Client: I have a 67-residue minibinder designed against an RNA polymerase sigma factor from candidate phyla bacteria. How does it sit on the target?

Target: MEQNTENLSDEEVVQKVRSFDQELYAVIVDRYQGKLLRYALSLIKDEQQSLDVVQESFIKAFVNLQGFDTKKKFSSWIYRIVHNEAMNIIKKYHKETPLLDGIDFPSDENIEDDFTKQEITDAVKKCLREIPLLYSEPLELRYVEEKSYEEISDILHIPLGTVAIRISRAKKVMKRVCQKN

Starting binder: PPNYSEEEKKAIKKAILEARKAGRKSKDPELVWIIIYIILMGLSMLGLDEEGEEELEAEFEAEEAAE

Predicted starting complex, target first:
């Protein structure tokens, strides 16, 4: 039983997979399957399509593994693949949803005074669903996927300064959309 | 931002840390968004800019490594 792979970086595992031990790709799948599914679900909101995106992304990563530059972060590279696959699905099957402009969404000021934990959770969930993907994706990457601004720049293929501006605006949009709750 | 006591700031920081841990384990996209909301509200309550956020994250990483 090979237990020593736990100490190998993703990049070290990739080098071994490319060279001679393709079975080590299962280490990559084990490390990333849960994280990538969480990320895909945040973008697509459909469990089956998200599972398909994650599966397709692992296949694309494997097929293109020789072209990956191991001097860079594998995490950013595979997240980029998921991002691209998710955007393709959204463009093809979900063009309008959630298309909504979060700035125009009213917060319901008339929610009853005795909020249960469930009632507060439901109000927040409704508010957050209405934030545009332009803003929700950088927030997800930053605060849930715990990516640095540089990693987000690589994942989204946008300049580092654009990441900073977009996250700053995303915070303001989220606060505005949810401020009346 | 309001001027919170040191005890209140510690509670806010703890809430942010627990939300980060829950986010790492979550497979529910609706819970993920609640987690983002909690983190952002907590950071706003502390009045942190980007540099302050990075310092807080380093503090959390050090605490987690000591566990």
């Amino acid at each position: 039983m090979e237990q020593n792979t736990e100490n190998l970086s993703d990049e070290e595992v990739v080098q071994k997979v490319r060279s001679f031990d393709q079975e080590l790709y299962a280490v990559i799948v084990d490390r990333y399957q849960g994280k990538l599914l969480r990320y895909a679900l945040s973008l697509i909101k459909d469990e089956q399509q998200s599972l398909d995106v994650v599966q397709e992304s692992f296949i694309k990563a494997f097929v293109n593994l020789q072209g990956f530059d191991t001097k860079k972060k594998f995490s950013s590279w595979i997240y980029r693949i998921v991002h691209n696959e998710a955007m393709n699905i959204i463009k093809k099957y979900h063009k309008e949803t959630p298309l909504l402009d979060g700035i125009d969404f009213p917060s319901d000021e008339n929610i009853e005074d005795d909020f249960t934990k469930q009632e507060i959770t439901d109000a927040v969930k409704k508010c957050l669903r209405e934030i545009p993907l332009l803003y929700s994706e950088p927030l997800e990457l930053r605060y849930v996927e715990e990516k640095s601004y540089e990693e987000i720049s690589d994942i989204l293929h946008i300049p580092l300064g654009t990441v900073a501006i977009r996250i700053s605006r995303a915070k303001k949009v989220m606060k505005r959309v949810c401020q009346k709750n | 931002p309001p001027n919170y006591s040191e005890e209140e700031k510690k509670a806010i920081k703890k809430a942010i840390l627990e939300a980060r841990k829950a986010g790492r384990k979550s497979k529910d996209p609706e819970l993920v968004w609640i987690i983002i909301y909690i983190i952002l509200m907590g950071l706003s309550m502390l009045g942190l800019d980007e540099e302050g956020e990075e310092e807080l994250e380093a503090e959390f990483e050090a605490e987690e490594a000591a566990e």

Consultant: The binder's second helix lays Val32, Trp33, Ile36 and Leu40 across a largely nonpolar surface that includes target Leu128, Leu139, Tyr143, Val144 and Met174. Its first helix meets target Arg38 and Glu146, while its third pairs glutamates with target Arg142 and Lys171. All structures and binding outcomes here are computed predictions, not measurements.

Client: Take that binder as the baseline, the best design so far. Would you expect weaker binding with Ile34 to Val plus Glu53 to Lys?

Consultant: Yes, weaker binding is predicted, with no reliable placement on the target. Binder Ile34 rests on target Thr121 and Val124, while binder Glu53 hydrogen-bonds to target Tyr143 and pairs with target Lys171. Lysine could turn that attraction into repulsion, though this variant cannot separate the two mutations.

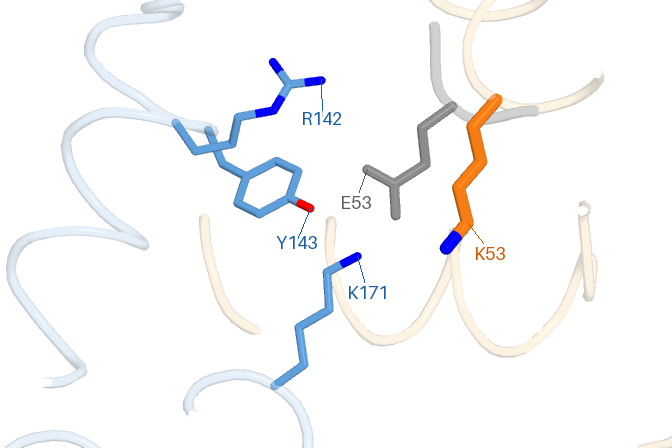
Glu53 to Lys, overlaid on the baseline pose, with the old side chain gray, the new one orange, and target Arg142, Tyr143 and Lys171 blue. Here and below, any dashes link polar atoms that lie close in one sampled model; some don't hold up in repeat predictions, and the text doesn't count them.

Client: Would Ile36 to Phe be worth keeping?

Consultant: No, predicted binding declines sharply. In the middle of the second helix, Ile36 fits among target Leu139, Glu140, Val144 and Met174. The variant has no dependable bound structure, perhaps because the ring needs more room.

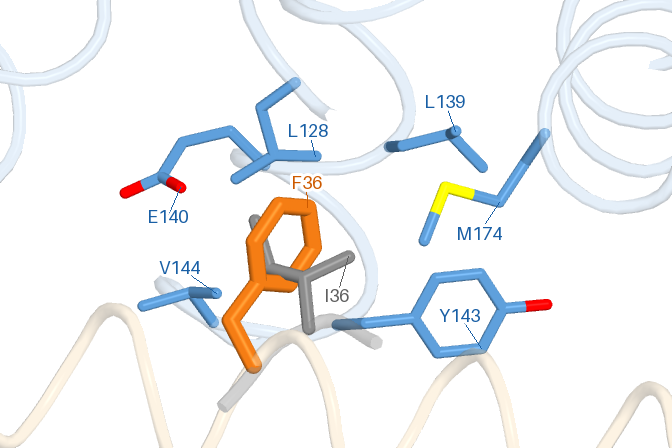
Ile36 to Phe among target Leu139, Glu140, Val144 and Met174.

Client: What should Pro29 to Ile do to complex formation?

Consultant: It is predicted to be disfavoured. Pro29 lies against target Leu41, and the variant's contacts are uncertain. Proline often suits the start of a helix, so its rigidity may help position the second helix.

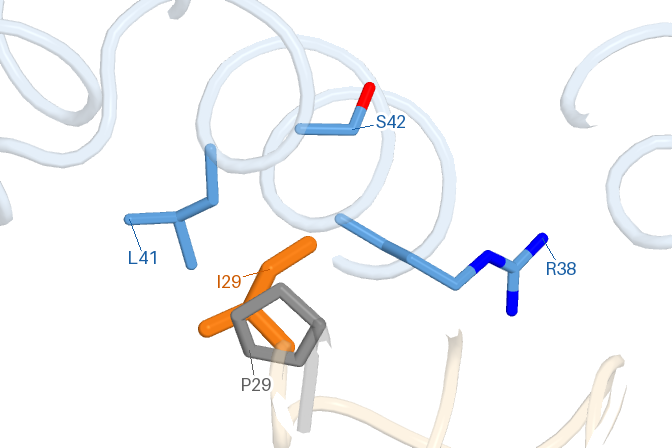
Pro29 to Ile beside target Arg38, Leu41 and Ser42.

Client: Is the Arg24 to Phe variant expected to bind less well than the baseline?

Consultant: Yes, much weaker binding is expected. Arg24, in the first helix, forms a salt bridge with target Glu146 and a backbone hydrogen bond to target Arg38. Phenylalanine cannot supply the charge, which may be why no convincing complex emerges.

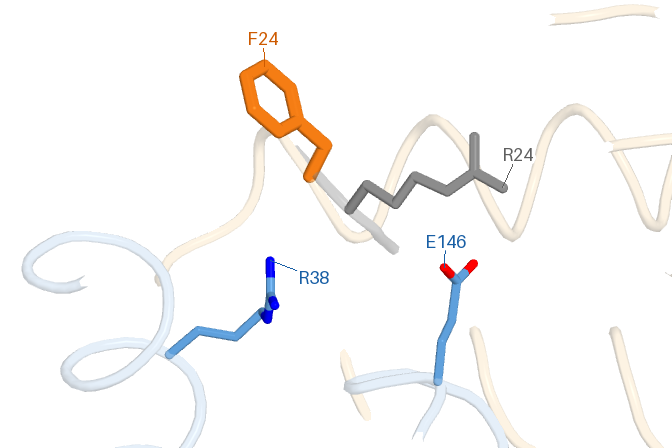
Arg24 to Phe beside target Arg38 and Glu146.

Client: Is Ile34 to Val worth adopting alone?

Consultant: Not especially; predicted binding barely changes, so the baseline stays. Valine keeps the contact with target Val124 and loses target Thr121, which seems dispensable. That points to Glu53 to Lys as the likely problem in the earlier pair.

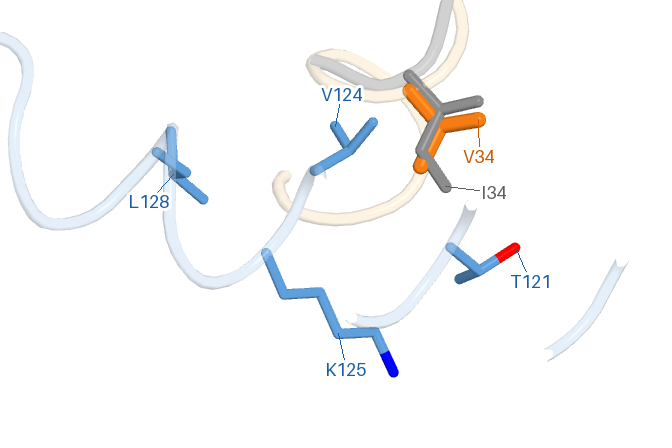
Ile34 to Val near target Thr121, Val124, Lys125 and Leu128.

Client: How would Arg24 to Asn with Ser26 to Glu affect complex formation?

Consultant: The prediction is unfavourable, and the binding arrangement unclear. Neutral asparagine cannot keep the salt bridge to target Glu146. Binder Ser26, in a loop, only grazes target Arg38, and an acid there apparently does not rescue the pair.

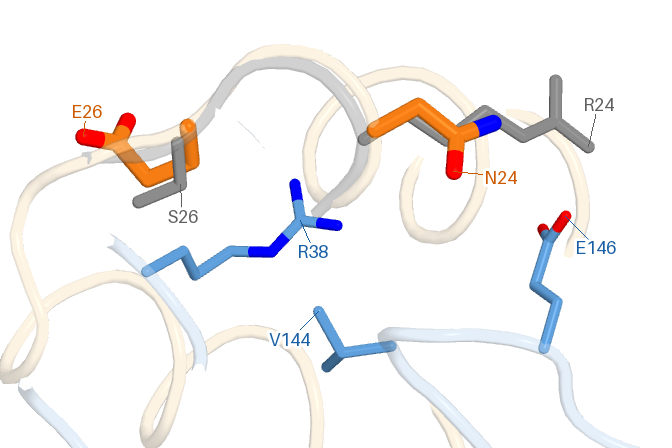
Arg24 to Asn and Ser26 to Glu, with target Arg38, Val144 and Glu146.

Client: Should I anticipate weaker binding from Gly23 to Tyr with Trp33 to Leu?

Consultant: Yes, far weaker binding is predicted. Gly23 hydrogen-bonds through its backbone to target Arg38, and binder Trp33 covers target Leu128, Ser136 and Met174. Added bulk at the first site or lost coverage at the second could be responsible; there is no trustworthy structure to decide.

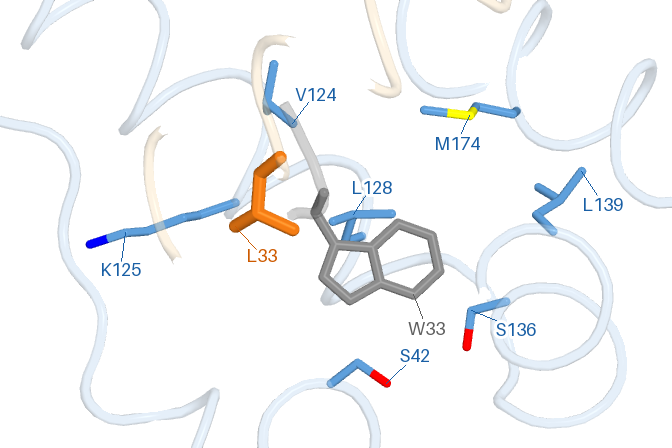
Trp33 to Leu among target Leu128, Ser136, Leu139 and Met174.

Client: Would you keep Ile36 to Tyr?

Consultant: No, modelled binding falls steeply, and the binder finds no clear position. Both aromatic replacements now fare badly, suggesting that the space between target Leu139, Val144 and Met174 suits a compact aliphatic side chain.

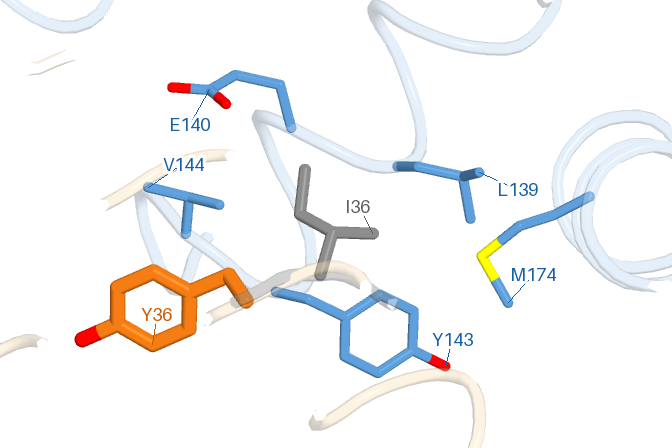
Ile36 to Tyr among target Leu139, Glu140, Tyr143, Val144 and Met174.

Client: What is the forecast for the complex with Leu43 to Phe?

Consultant: Its formation is predicted to be strongly disfavoured. Leu43, late in the second helix, leans on target Tyr143. Two rings can stack in principle, but no reliable arrangement appears here, so leucine's shape may simply fit better.

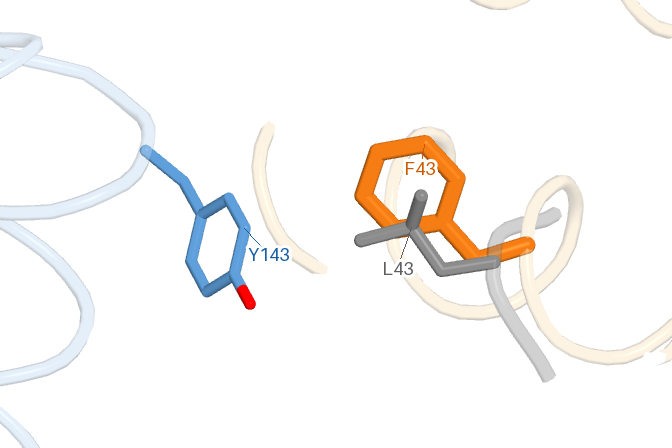
Leu43 to Phe beside target Tyr143.

Client: Is the variant combining Arg24 to Lys with Ile39 to Thr predicted to bind less well?

Consultant: Yes, much weaker binding is predicted, with the new contacts unresolved. Lysine keeps the charge but may not engage target Glu146 as arginine does. Threonine puts a smaller, polar group where binder Ile39 meets target Tyr143. Either could account for the loss.

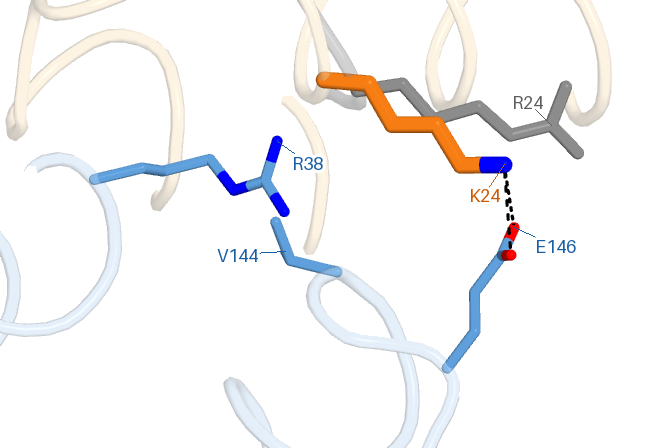
Arg24 to Lys near target Arg38, Val144 and Glu146.

Client: Does Glu50 to Trp deserve a place?

Consultant: No, predicted binding drops a long way. Glu50, in the third helix, touches target Tyr149 near the basic target residues Arg142 and Lys171. A bulky neutral ring may suit neither the space nor the charge, though its placement is uncertain.

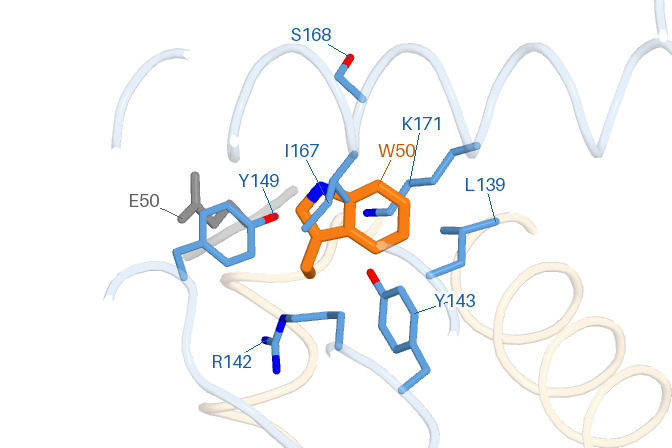
Glu50 to Trp, overlaid on the baseline pose, near target Arg142, Tyr143, Tyr149 and Lys171.

Client: What would Gly23 to Trp mean for complex formation?

Consultant: It is predicted to be heavily disfavoured, leaving no credible binding geometry. Glycine probably lets the first helix approach closely enough for its backbone to bond to target Arg38, and tryptophan would obstruct that.

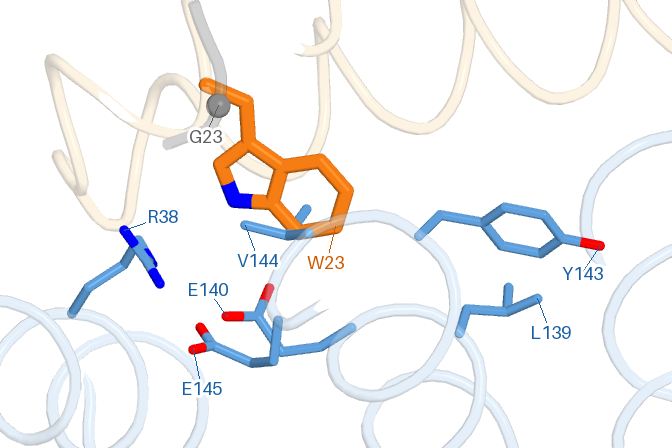
Gly23 to Trp, overlaid on the baseline pose, near target Arg38, Glu140, Tyr143 and Val144.

Client: Would you expect Gly23 to Ala to weaken binding?

Consultant: Yes, a large loss is expected. Even a methyl group leaves the complex poorly defined. With target Val144 close by, I infer that this position has essentially no room for a side chain.

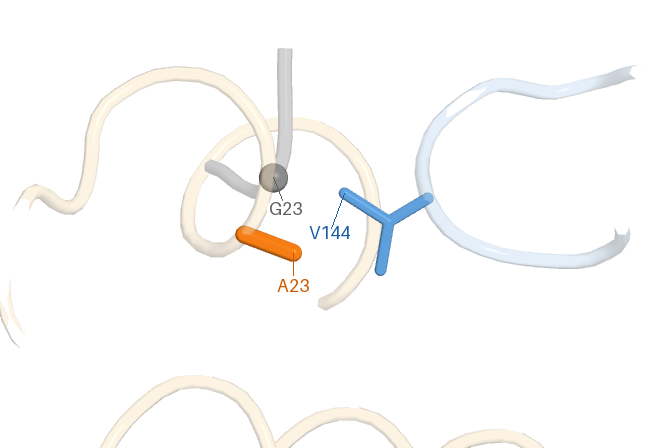
Gly23 to Ala beside target Val144.

Client: Would Trp33 to Met with Leu40 to Val be worth keeping?

Consultant: Yes, predicted binding improves greatly, and this becomes the baseline. Met33 keeps target Leu128 and Ser136 but gives up target Met174. Binder Val40 keeps target Tyr143, Lys171 and Met174 but leaves target Leu139. Binder Ser44 also gains a hydrogen bond to target Lys175. Smaller side chains may let the second helix seat better, though neither mutation can be credited alone.

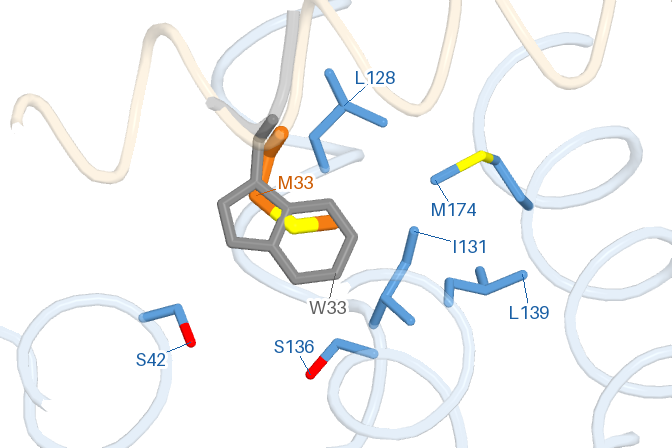
Trp33 to Met among target Leu128, Ile131, Ser136, Leu139 and Met174.

Client: From that baseline, how would Ser26 to Arg with Ile39 to Trp affect the complex?

Consultant: Formation is predicted to be much less favourable, with no settled pose. Tryptophan may crowd target Tyr143, where isoleucine fits, and arginine brings positive charge to a loop near target Arg38. Their effects cannot be separated.

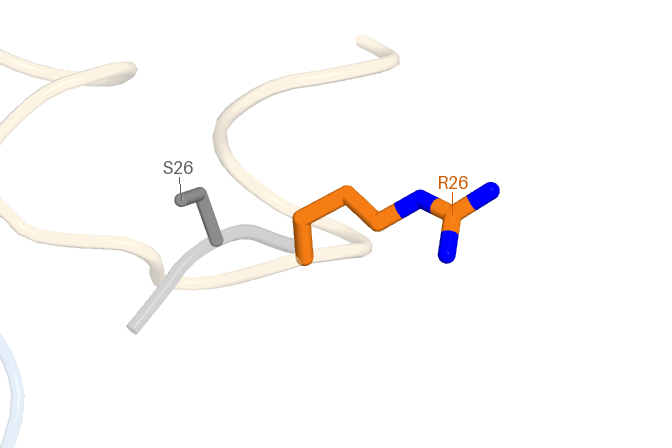
Ser26 to Arg, overlaid on the baseline pose, with no target residue close enough to draw.

Client: Would the Ser26 to Thr variant be expected to bind less well than the baseline?

Consultant: No, better binding is anticipated, so it is carried forward. Threonine, like serine, only brushes target Arg38, so its own contacts do not explain the gain. Binder Lys27 now meets target Arg38, and binder Val32 reaches target Glu140, possibly reflecting a small adjustment of the loop.

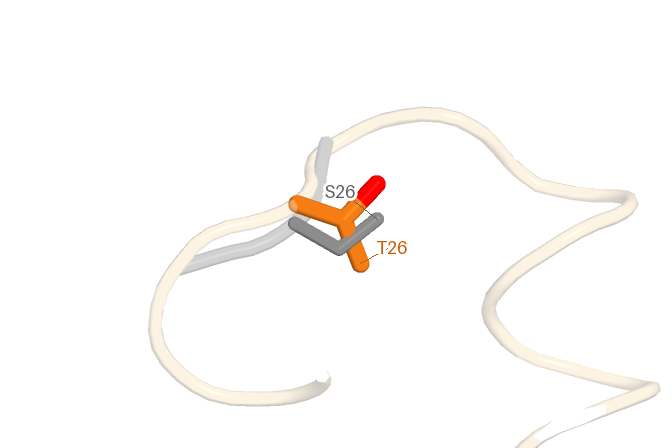
Ser26 to Thr, with no target residue near enough to show.

Client: Is Lys25 to Arg with Glu53 to Gly worth adopting?

Consultant: No, predicted binding declines. Either residue at binder position 25 just skims target Arg38. Glycine loses Glu53's links to target Arg142, Tyr143 and Lys171. Binder Glu50 takes over those partners, but binder Leu43 loses target Tyr143 and binder Glu57 loses target Arg142. The compensation seems incomplete, and glycine may also loosen the third helix.

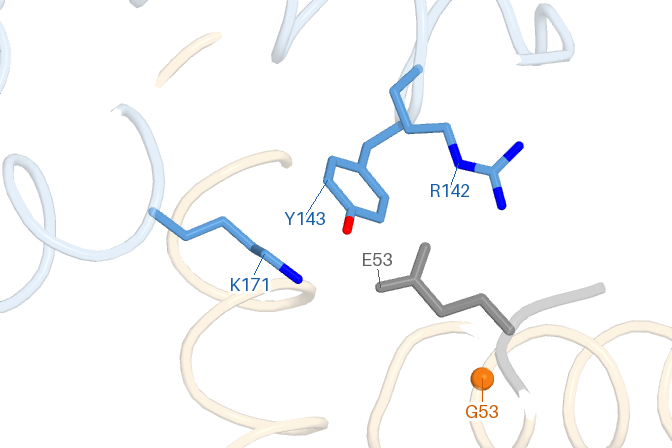
Glu53 to Gly near target Arg142, Tyr143 and Lys171.

Client: What does Glu57 to Phe do to complex formation?

Consultant: It is predicted to be favoured, and the mutation joins the baseline. This third-helix position trades a salt bridge with target Arg142 for packing against target Arg142 and Tyr143. Binder Glu54 picks up the salt bridge, so the ring probably adds buried surface while the charge stays paired. Binder Arg20 also gains packing against target Glu146, although binder Glu61 brings a like charge near that residue.

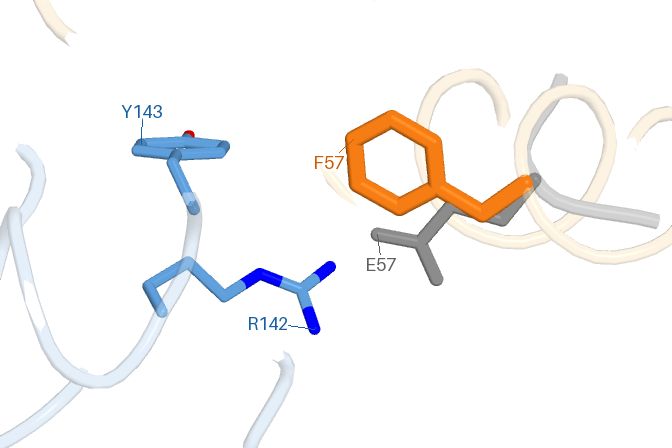
Glu57 to Phe beside target Arg142 and Tyr143.

Client: Which design is best overall?

Consultant: The one combining Ser26 to Thr, Trp33 to Met, Leu40 to Val and Glu57 to Phe. It is predicted to bind far better than the start, with a confidently modelled interface.

Final binder: PPNYSEEEKKAIKKAILEARKAGRKTKDPELVMIIIYIIVMGLSMLGLDEEGEEELFAEFEAEEAAE

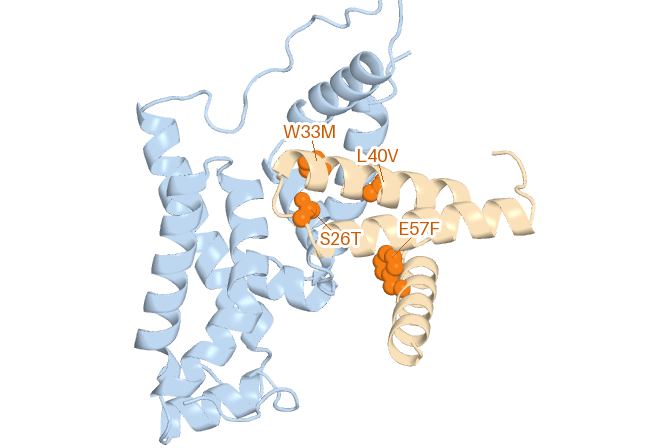
The final complex, with the target pale blue, the binder pale orange, and side chains that differ from the start as orange spheres.

Client: So what does this target want from a binder?

Consultant: The predictions favour a second helix with moderately sized nonpolar side chains: Met33 against target Leu128, Ile36 between target Leu139, Val144 and Met174, and binder Ile39, Val40 and Leu43 around target Tyr143. Binder position 29 prefers proline to isoleucine, while position 34 accepts isoleucine or valine.

On one flank, they favour binder Gly23 for a close backbone approach to target Arg38, binder Arg24 to pair with target Glu146, and Thr26 in the binder's loop. On the other, they favour acids such as binder Glu53 facing target Arg142 and Lys171, with binder Phe57 resting on target Arg142 and Tyr143.

They argue against a side chain at binder position 23, aromatic rings at 24, 36 or 43, and tryptophan at 50. Replacing binder Ile39 or Glu53 also looks risky, though that evidence comes only from paired mutations. Among these variants, an added ring helps predicted binding only at binder position 57, on the edge of the interface; the centre favours compact nonpolar side chains.